# Mutating a minibinder against lumazine synthase

The target is 6,7-dimethyl-8-ribityllumazine synthase from Legionellales.

Target sequence: MSNQNSVLVISSAYYATLAKKHLQQCEQFLQHSGLTYDIEHVKAGAYELPAVLLQFEKHRPYRGYLLLGLVLEGSTDHYQFIWQHLKECFIQFTLQGKFFGNAIVTASTHALLTERVEQGHRAKEAVEALNYLLNLNAKIKL

Starting binder sequence: SDDEDNPLSPDDKAIFDRLVQGTQDAIANGEFTVPKLAELISKAFARLPSARLAARVQVFALRVLEAERQ

Modelled complex:
């Protein structure tokens, strides 16, 4: 018997003040969707989020995961290195049927990153997408 | 075709439609494989996808994999 919540929020602490705001917005949308959740705080950037997901999948799996990260694009090489890693992980999670919401916000400047976080669009979209995935799986059971 | 009033932007819809078409073509030609689906998804994710696009791709991939298991 499990009394575990449905969603694990994996929240990168990088850009700590802004990350806290982003997490608060994601929590508000999760609560409005009626999704129960736990939070795993990660003292690393977005690059490490898939590894944390895989650790939980091996030892204490959730029904779905919400991945929170903030990325300043910096040099082209830095951003592309992070994205190539994330992309490969996301493809594998998709093919393995691991449900996740992508709440990673990127921007070219800190000011733009702040604006995008404060608008809350990525947080809303990620939670709505995850909620859709969790409810769709129940509906398409044959 | 979306179930929660989460329509894709025109750009995201074009990306998604190309994924669907490429997958249907591979199936029709008897050339569908899981690596081929991964390749098509990689093209759809050439840039960081919106959350809605990523979710639609996840749903599509699950449906295709279930259908092709038969």
């Amino acid at each position: 018997m499990s009394n575990q919540n449905s969603v694990l929020v994996i929240s990168s602490a990088y850009y700590a003040t802004l990350a806290k705001k982003h997490l608060q917005q994601c929590e508000q949308f999760l609560q409005h969707s009626g999704l129960t959740y736990d939070i795993e705080h990660v003292k690393a950037g977005a690059y490490e989020l898939p590894a944390v997901l895989l650790q939980f999948e091996k030892h204490r799996p959730y029904r779905g995961y919400l991945l929170l990260g903030l990325v300043l694009e910096g040099s082209t090489d830095h951003y592309q290195f992070i994205w190539q890693h994330l992309k490969e992980c996301f493809i594998q999670f998709t093919l393995q049927g691991k449900f996740f919401g992508n709440a990673i916000v990127t921007a070219s400047t800190h000011a733009l990153l702040t604006e995008r976080v404060e608008q809350g669009h990525r947080a809303k979209e990620a939670v709505e997408a995850l909620n859709y995935l969790l409810n769709l799986n129940a509906k398409i059971k044959l | 075709s979306d179930d929660e009033d989460n329509p894709l932007s025109p750009d995201d819809k074009a990306i998604f439609d190309r994924l669907v078409q490429g997958t249907q073509d591979a199936i029709a030609n008897g050339e569908f494989t899981v690596p081929k689906l991964a390749e098509l998804i990689s093209k759809a994710f050439a840039r960081l996808p919106s959350a809605r696009l990523a979710a639609r791709v996840q749903v599509f991939a699950l449906r295709v994999l279930e259908a092709e298991r038969q």

All structures and outcomes here are computed predictions, untested by experiment.

Candidate 1. The binder with the loop mutation R47K should bind the target about as avidly as the parent sequence, here the starting binder. Arginine only grazes target W83, and so does lysine. The swap preserves a positive charge at a position that seems to contribute little, and it is not kept.

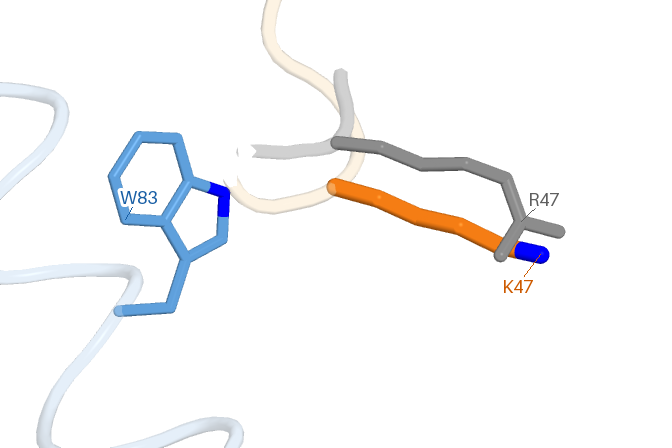
R47K beside target W83, with the old side chain in gray, the new one in orange and target residues in blue. Here and below, any dashes link polar atoms that lie close in one sampled model; the text counts only contacts that most of the models share.

Candidate 2. S42D, in helix 2, is predicted to help binding. Serine hardly reaches target K87 and I91, whereas aspartate forms a salt bridge with K87 and rests against I91. Pairing a negative charge with that lysine is the likely benefit, although a salt bridge also appears between binder R52 and target E128. D42 joins the parent sequence.

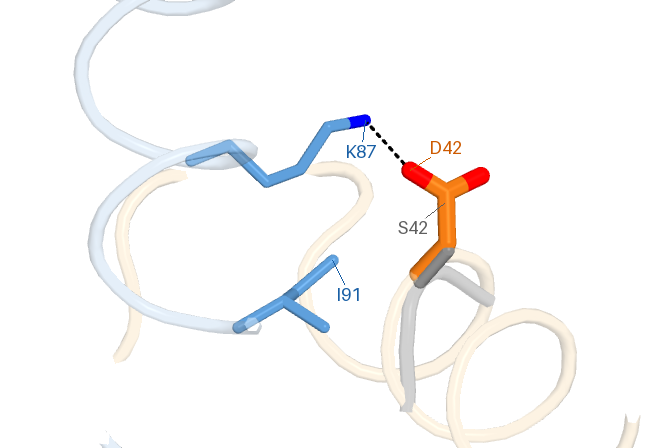
S42D with target K87 and I91.

Candidate 3. With A55I, in helix 3, affinity for the target will probably decrease. The alanine sits against A129 and L133 on a target helix, and with isoleucine no reliable bound arrangement emerges. A branched side chain may hold the helices apart, so A55 stays.

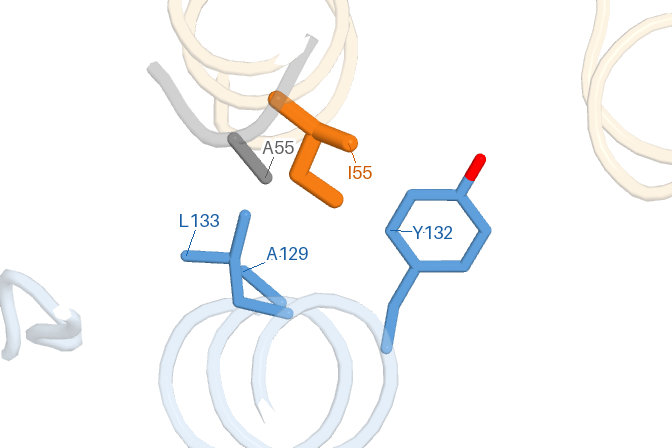
A55I with target A129, Y132 and L133.

Candidate 4. Per the model, A55F probably lowers affinity for the target. An aromatic ring might seem a good match for hydrophobic target A129 and L133, but again the binder cannot be placed with confidence. Both substitutions suggest room for little more than a methyl group, and alanine is retained.

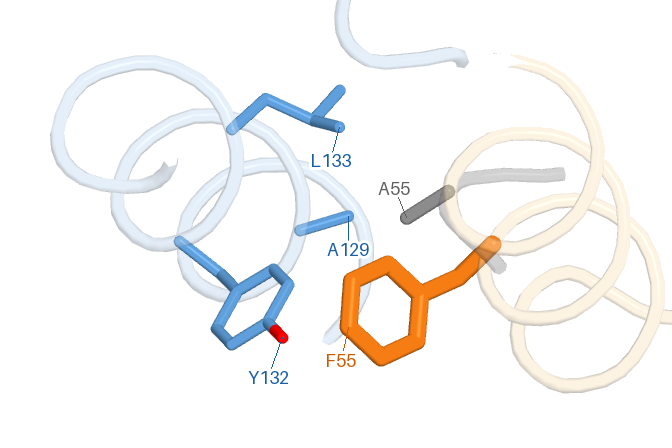
A55F with target A129, Y132 and L133.

Candidate 5. Of the parent sequence and the A51Y variant, the better predicted binder is the parent. Binder A51, one helical turn before A55, lies against target E125 and A126. Tyrosine leaves the complex too uncertain for its contacts to be read, perhaps because the ring does not fit, and it is dropped.

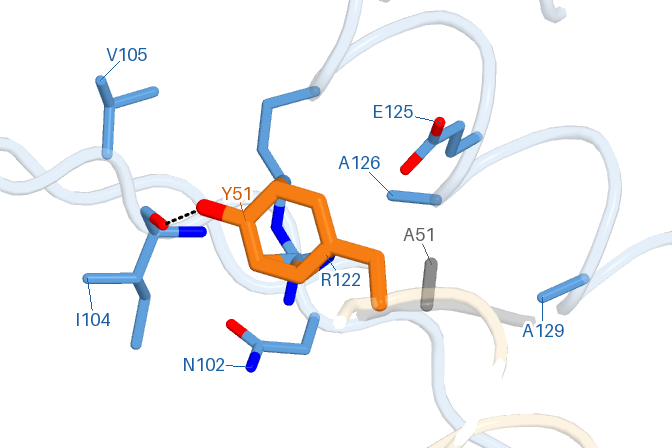
A51Y with nearby target residues, including R122, E125 and A126.

Candidate 6. The binder with A51L should bind less avidly than the parent sequence. Leucine is smaller than tyrosine and has no hydroxyl, yet it too yields no dependable replacement for alanine's fit against target E125 and A126. Bulk is the plausible common problem, and A51 remains.

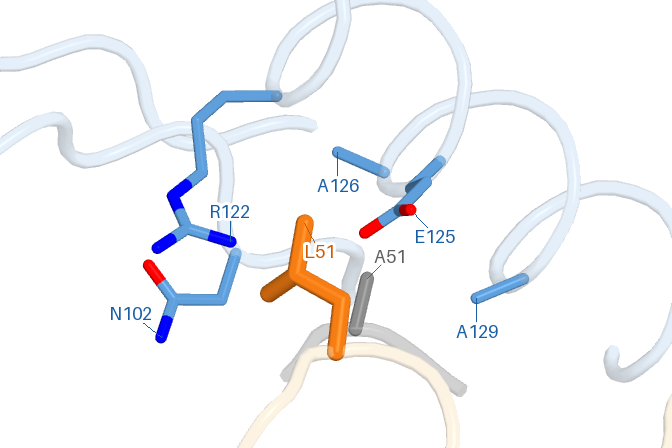
A51L with target N102, R122, E125, A126 and A129.

Candidate 7. L48P, in the loop between helices 2 and 3, is predicted to help binding greatly. Leucine touches target W83, while proline lies against both W83 and Y79. Proline's ring suits aromatic faces, and its restricted backbone may steady the loop. Elsewhere, binder D2 gains a hydrogen bond to target Y132, and binder D5 and N6 settle against that tyrosine.

These gains apparently outweigh the loss of hydrogen bonds from the binder's P49 backbone to target R122 and from binder Q58 to the target's F100 backbone, along with binder A55's contact with target A129. P48 is carried forward with D42.

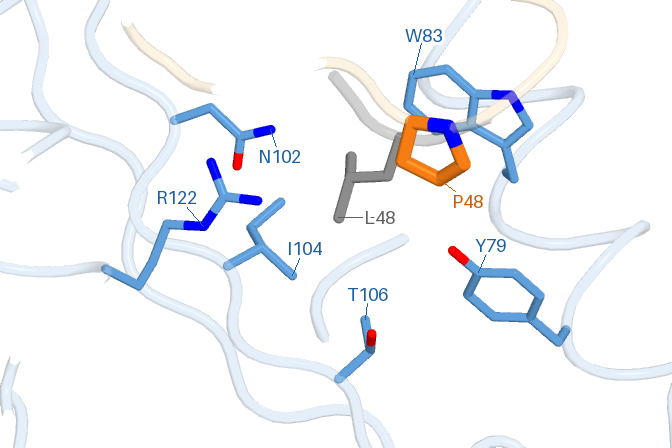
L48P with nearby target residues, including Y79, W83 and R122.

Candidate 8. With I41L, in helix 2, affinity is expected to fall. Leucine keeps isoleucine's contact with target I91 and adds L95. Binder V34 also reaches L95, and binder P49 and A55 recover their contacts with target R122 and A129. However, binder D2, D5 and N6 lose their hold on target Y132, which may cost more than the new packing provides. I41 stays.

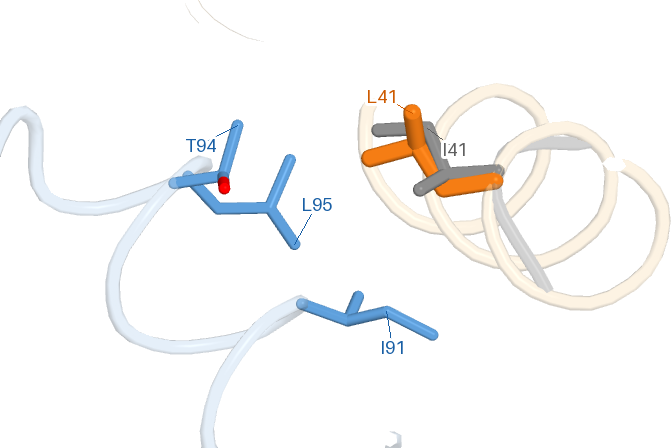
I41L with target I91, T94 and L95.

Candidate 9. Per the model, R63V in helix 3 probably lowers affinity. Arginine has no lasting partner on the target, whereas valine makes a hydrophobic contact with target I140. Binder Q58 also touches target F100 and hydrogen-bonds to its backbone. Once again, though, the interactions of binder D2, D5 and N6 with target Y132 disappear, a possible reason for the decline. The mutation is discarded.

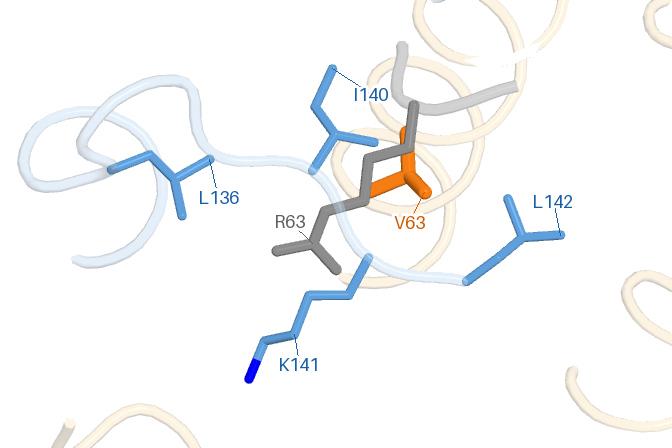
R63V with target L136, I140, K141 and L142.

Candidate 10. Between the parent sequence and the variant with D5M in its N-terminal loop, the prediction favors the parent. Methionine touches target Y132, as aspartate does, and both it and binder A55 reach target A129. Meanwhile binder D2 loses its hydrogen bond to Y132, binder N6 leaves that ring, and the salt bridge from binder R52 to target E128 breaks. The added hydrophobic contact seems a poor trade, so D5 remains.

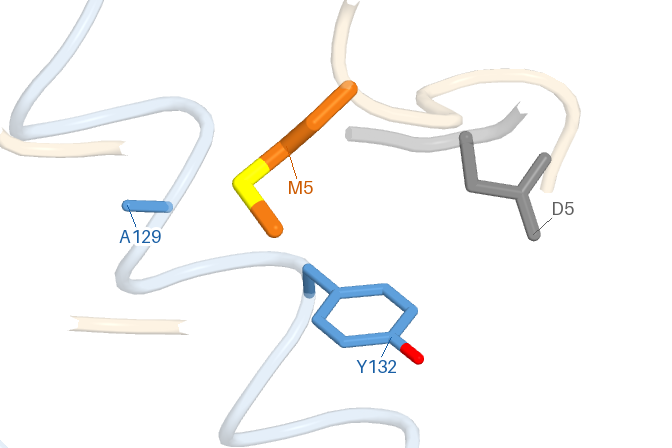
D5M with target A129 and Y132, the old binder superimposed on the new pose.

Candidate 11. The binder with A54V, in helix 3, should bind far more avidly than the parent sequence. Alanine makes no consistent target contact here, but valine reaches the target's strand residues F100 and N102, probably filling unused space. Binder V34 gains contact with target L95 and binder F45 with target F90, while the backbone of binder P49 hydrogen-bonds to N102.

Binder A55 gives up target L133, and binder Q58 loses its contact with target F99 and its hydrogen bond to the target's K98 backbone, so the interface appears to resettle around the valine. V54 joins D42 and P48 in the parent sequence.

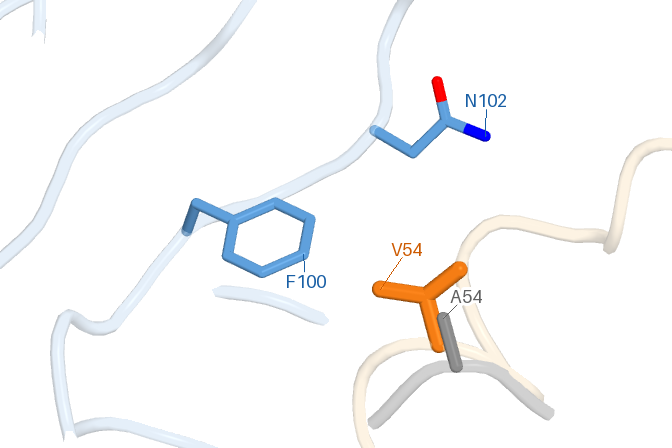
A54V with target F100 and N102.

Candidate 12. R56K, in helix 3, is predicted to neither help nor hurt binding appreciably. Arginine lies against target Y132, which lysine only brushes, and binder D2's hydrogen bond to that tyrosine is lost as well. Neither interaction therefore seems essential in this background. The parent keeps R56.

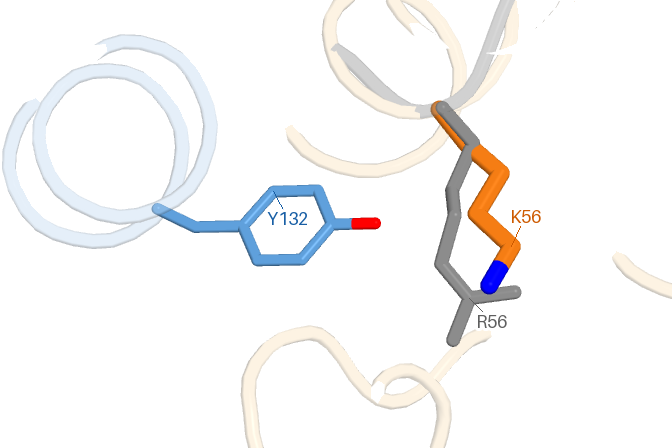
R56K with target Y132.

Candidate 13. With the loop mutation A46I, computed affinity stays about where it is. Alanine scarcely meets target W83, while isoleucine hydrogen-bonds to it through the backbone. That bond makes no direct use of the larger side chain and brings no evident benefit, so A46 stays.

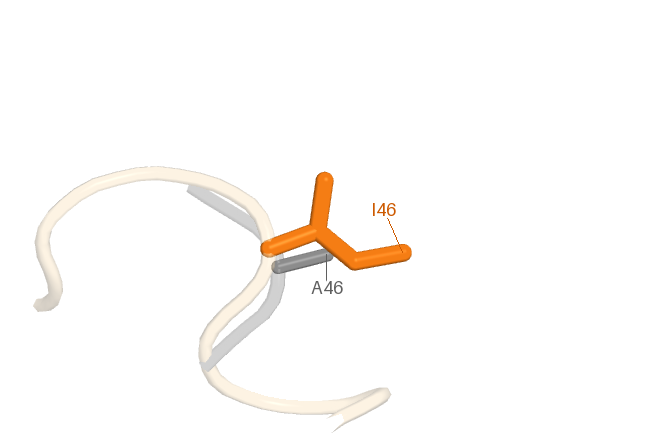
A46I, with no target residue near enough to be drawn.

Candidate 14. Per the model, I41Y probably lowers affinity sharply. Isoleucine rests on target I91, but with tyrosine the binder has no trustworthy placement. A large ring with a polar tip may fit this hydrophobic patch badly. Since even leucine fares worse than isoleucine, shape probably matters too, and I41 is retained.

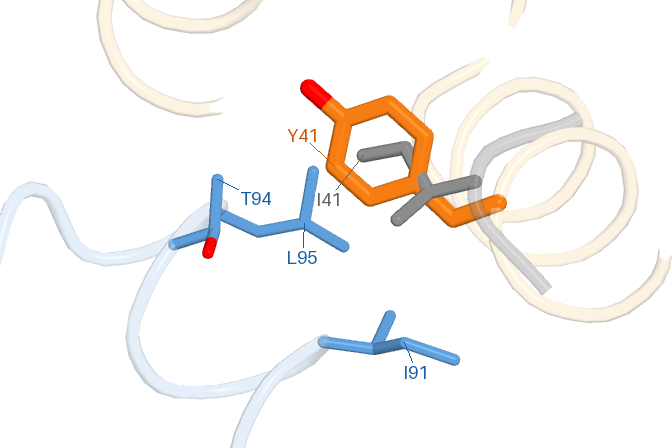
I41Y with target I91, T94 and L95.

Candidate 15. Of the parent sequence and the helix 2 variant F45Y, neither is clearly the better predicted binder. Tyrosine preserves phenylalanine's backbone hydrogen bond to target W83 and its packing against K87 and F90, adding contact with target I91 and a hydrogen bond to T94. The backbone of binder A46 also bonds to W83, but binder I41 loses I91. Gains and losses may cancel, and F45 remains.

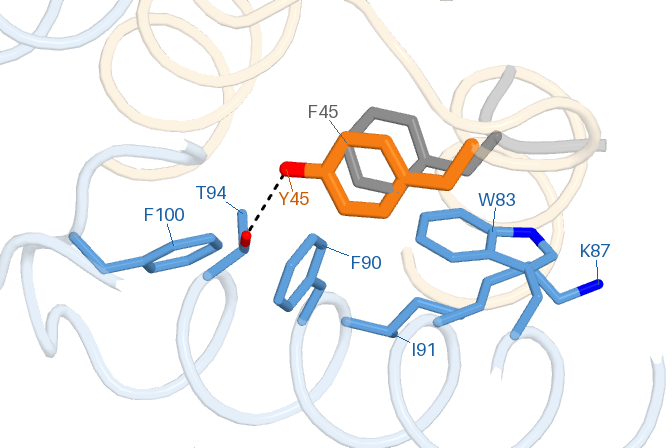
F45Y with target W83, K87, F90, I91, T94 and F100.

Candidate 16. The binder with D2E, in the N-terminal loop, should bind about as avidly as the parent sequence. Both acidic residues lie against target Y132 and hydrogen-bond to it, so glutamate's extra methylene appears to add nothing. The parent is unchanged.

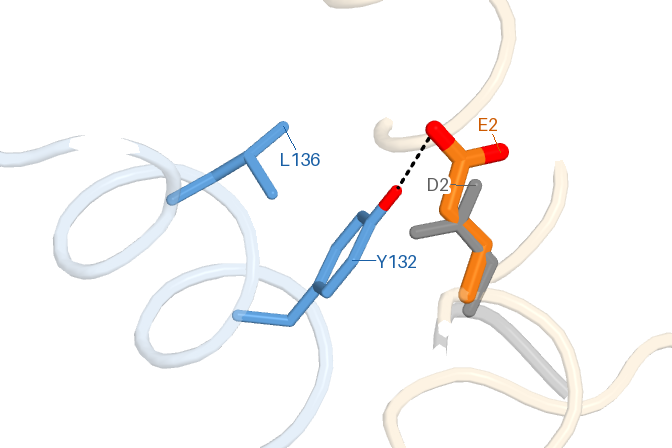
D2E with target Y132 and L136.

The best design overall is candidate 11, carrying S42D, L48P and A54V. It is predicted to bind far better than the starting binder, and its interface is modelled with confidence.

Final binder sequence: SDDEDNPLSPDDKAIFDRLVQGTQDAIANGEFTVPKLAELIDKAFARPPSARLVARVQVFALRVLEAERQ

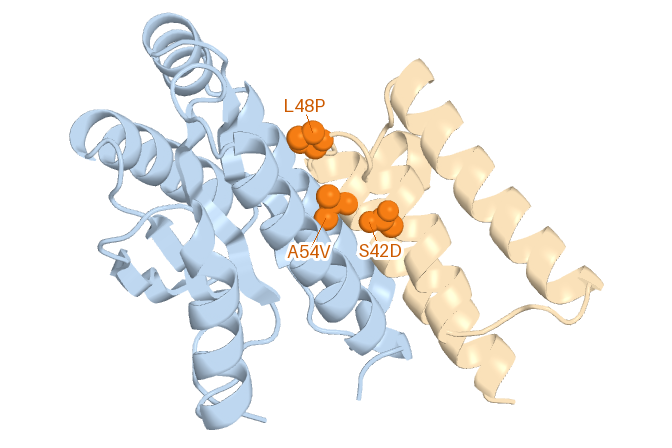
The final complex, with the target in pale blue, the binder in pale orange and side chains that differ from the start as orange spheres.

Along binder helix 2, the predictions favor hydrophobic side chains beside a well-placed acid: V34 and L37 against target L95, I41 against target I91, and D42 paired with target K87. Binder position 45 accepts phenylalanine or tyrosine against target K87 and F90. In the following loop, proline is favored at 48, lying with P49 against target W83.

On helix 3, the preferred size depends on position. The predictions favor valine at 54, facing target F100 and N102, but alanine at 51 and 55, facing target A126 and A129. Binder Q58 hydrogen-bonds to the target's F100 backbone and binder R52 pairs with target E128, while binder V59, L62 and L65 cover target L136, F99 and L95, respectively. The binder's N-terminal D2, D5 and N6 gather around target Y132.

The predictions argue against bulky residues at binder positions 51 and 55, leucine or tyrosine at 41, valine at 63 and methionine at 5. Extra hydrophobic contact looks worthwhile only when the rest of the interface accommodates it, and I41L, R63V and D5M all gain it while loosening the N-terminal hold on target Y132.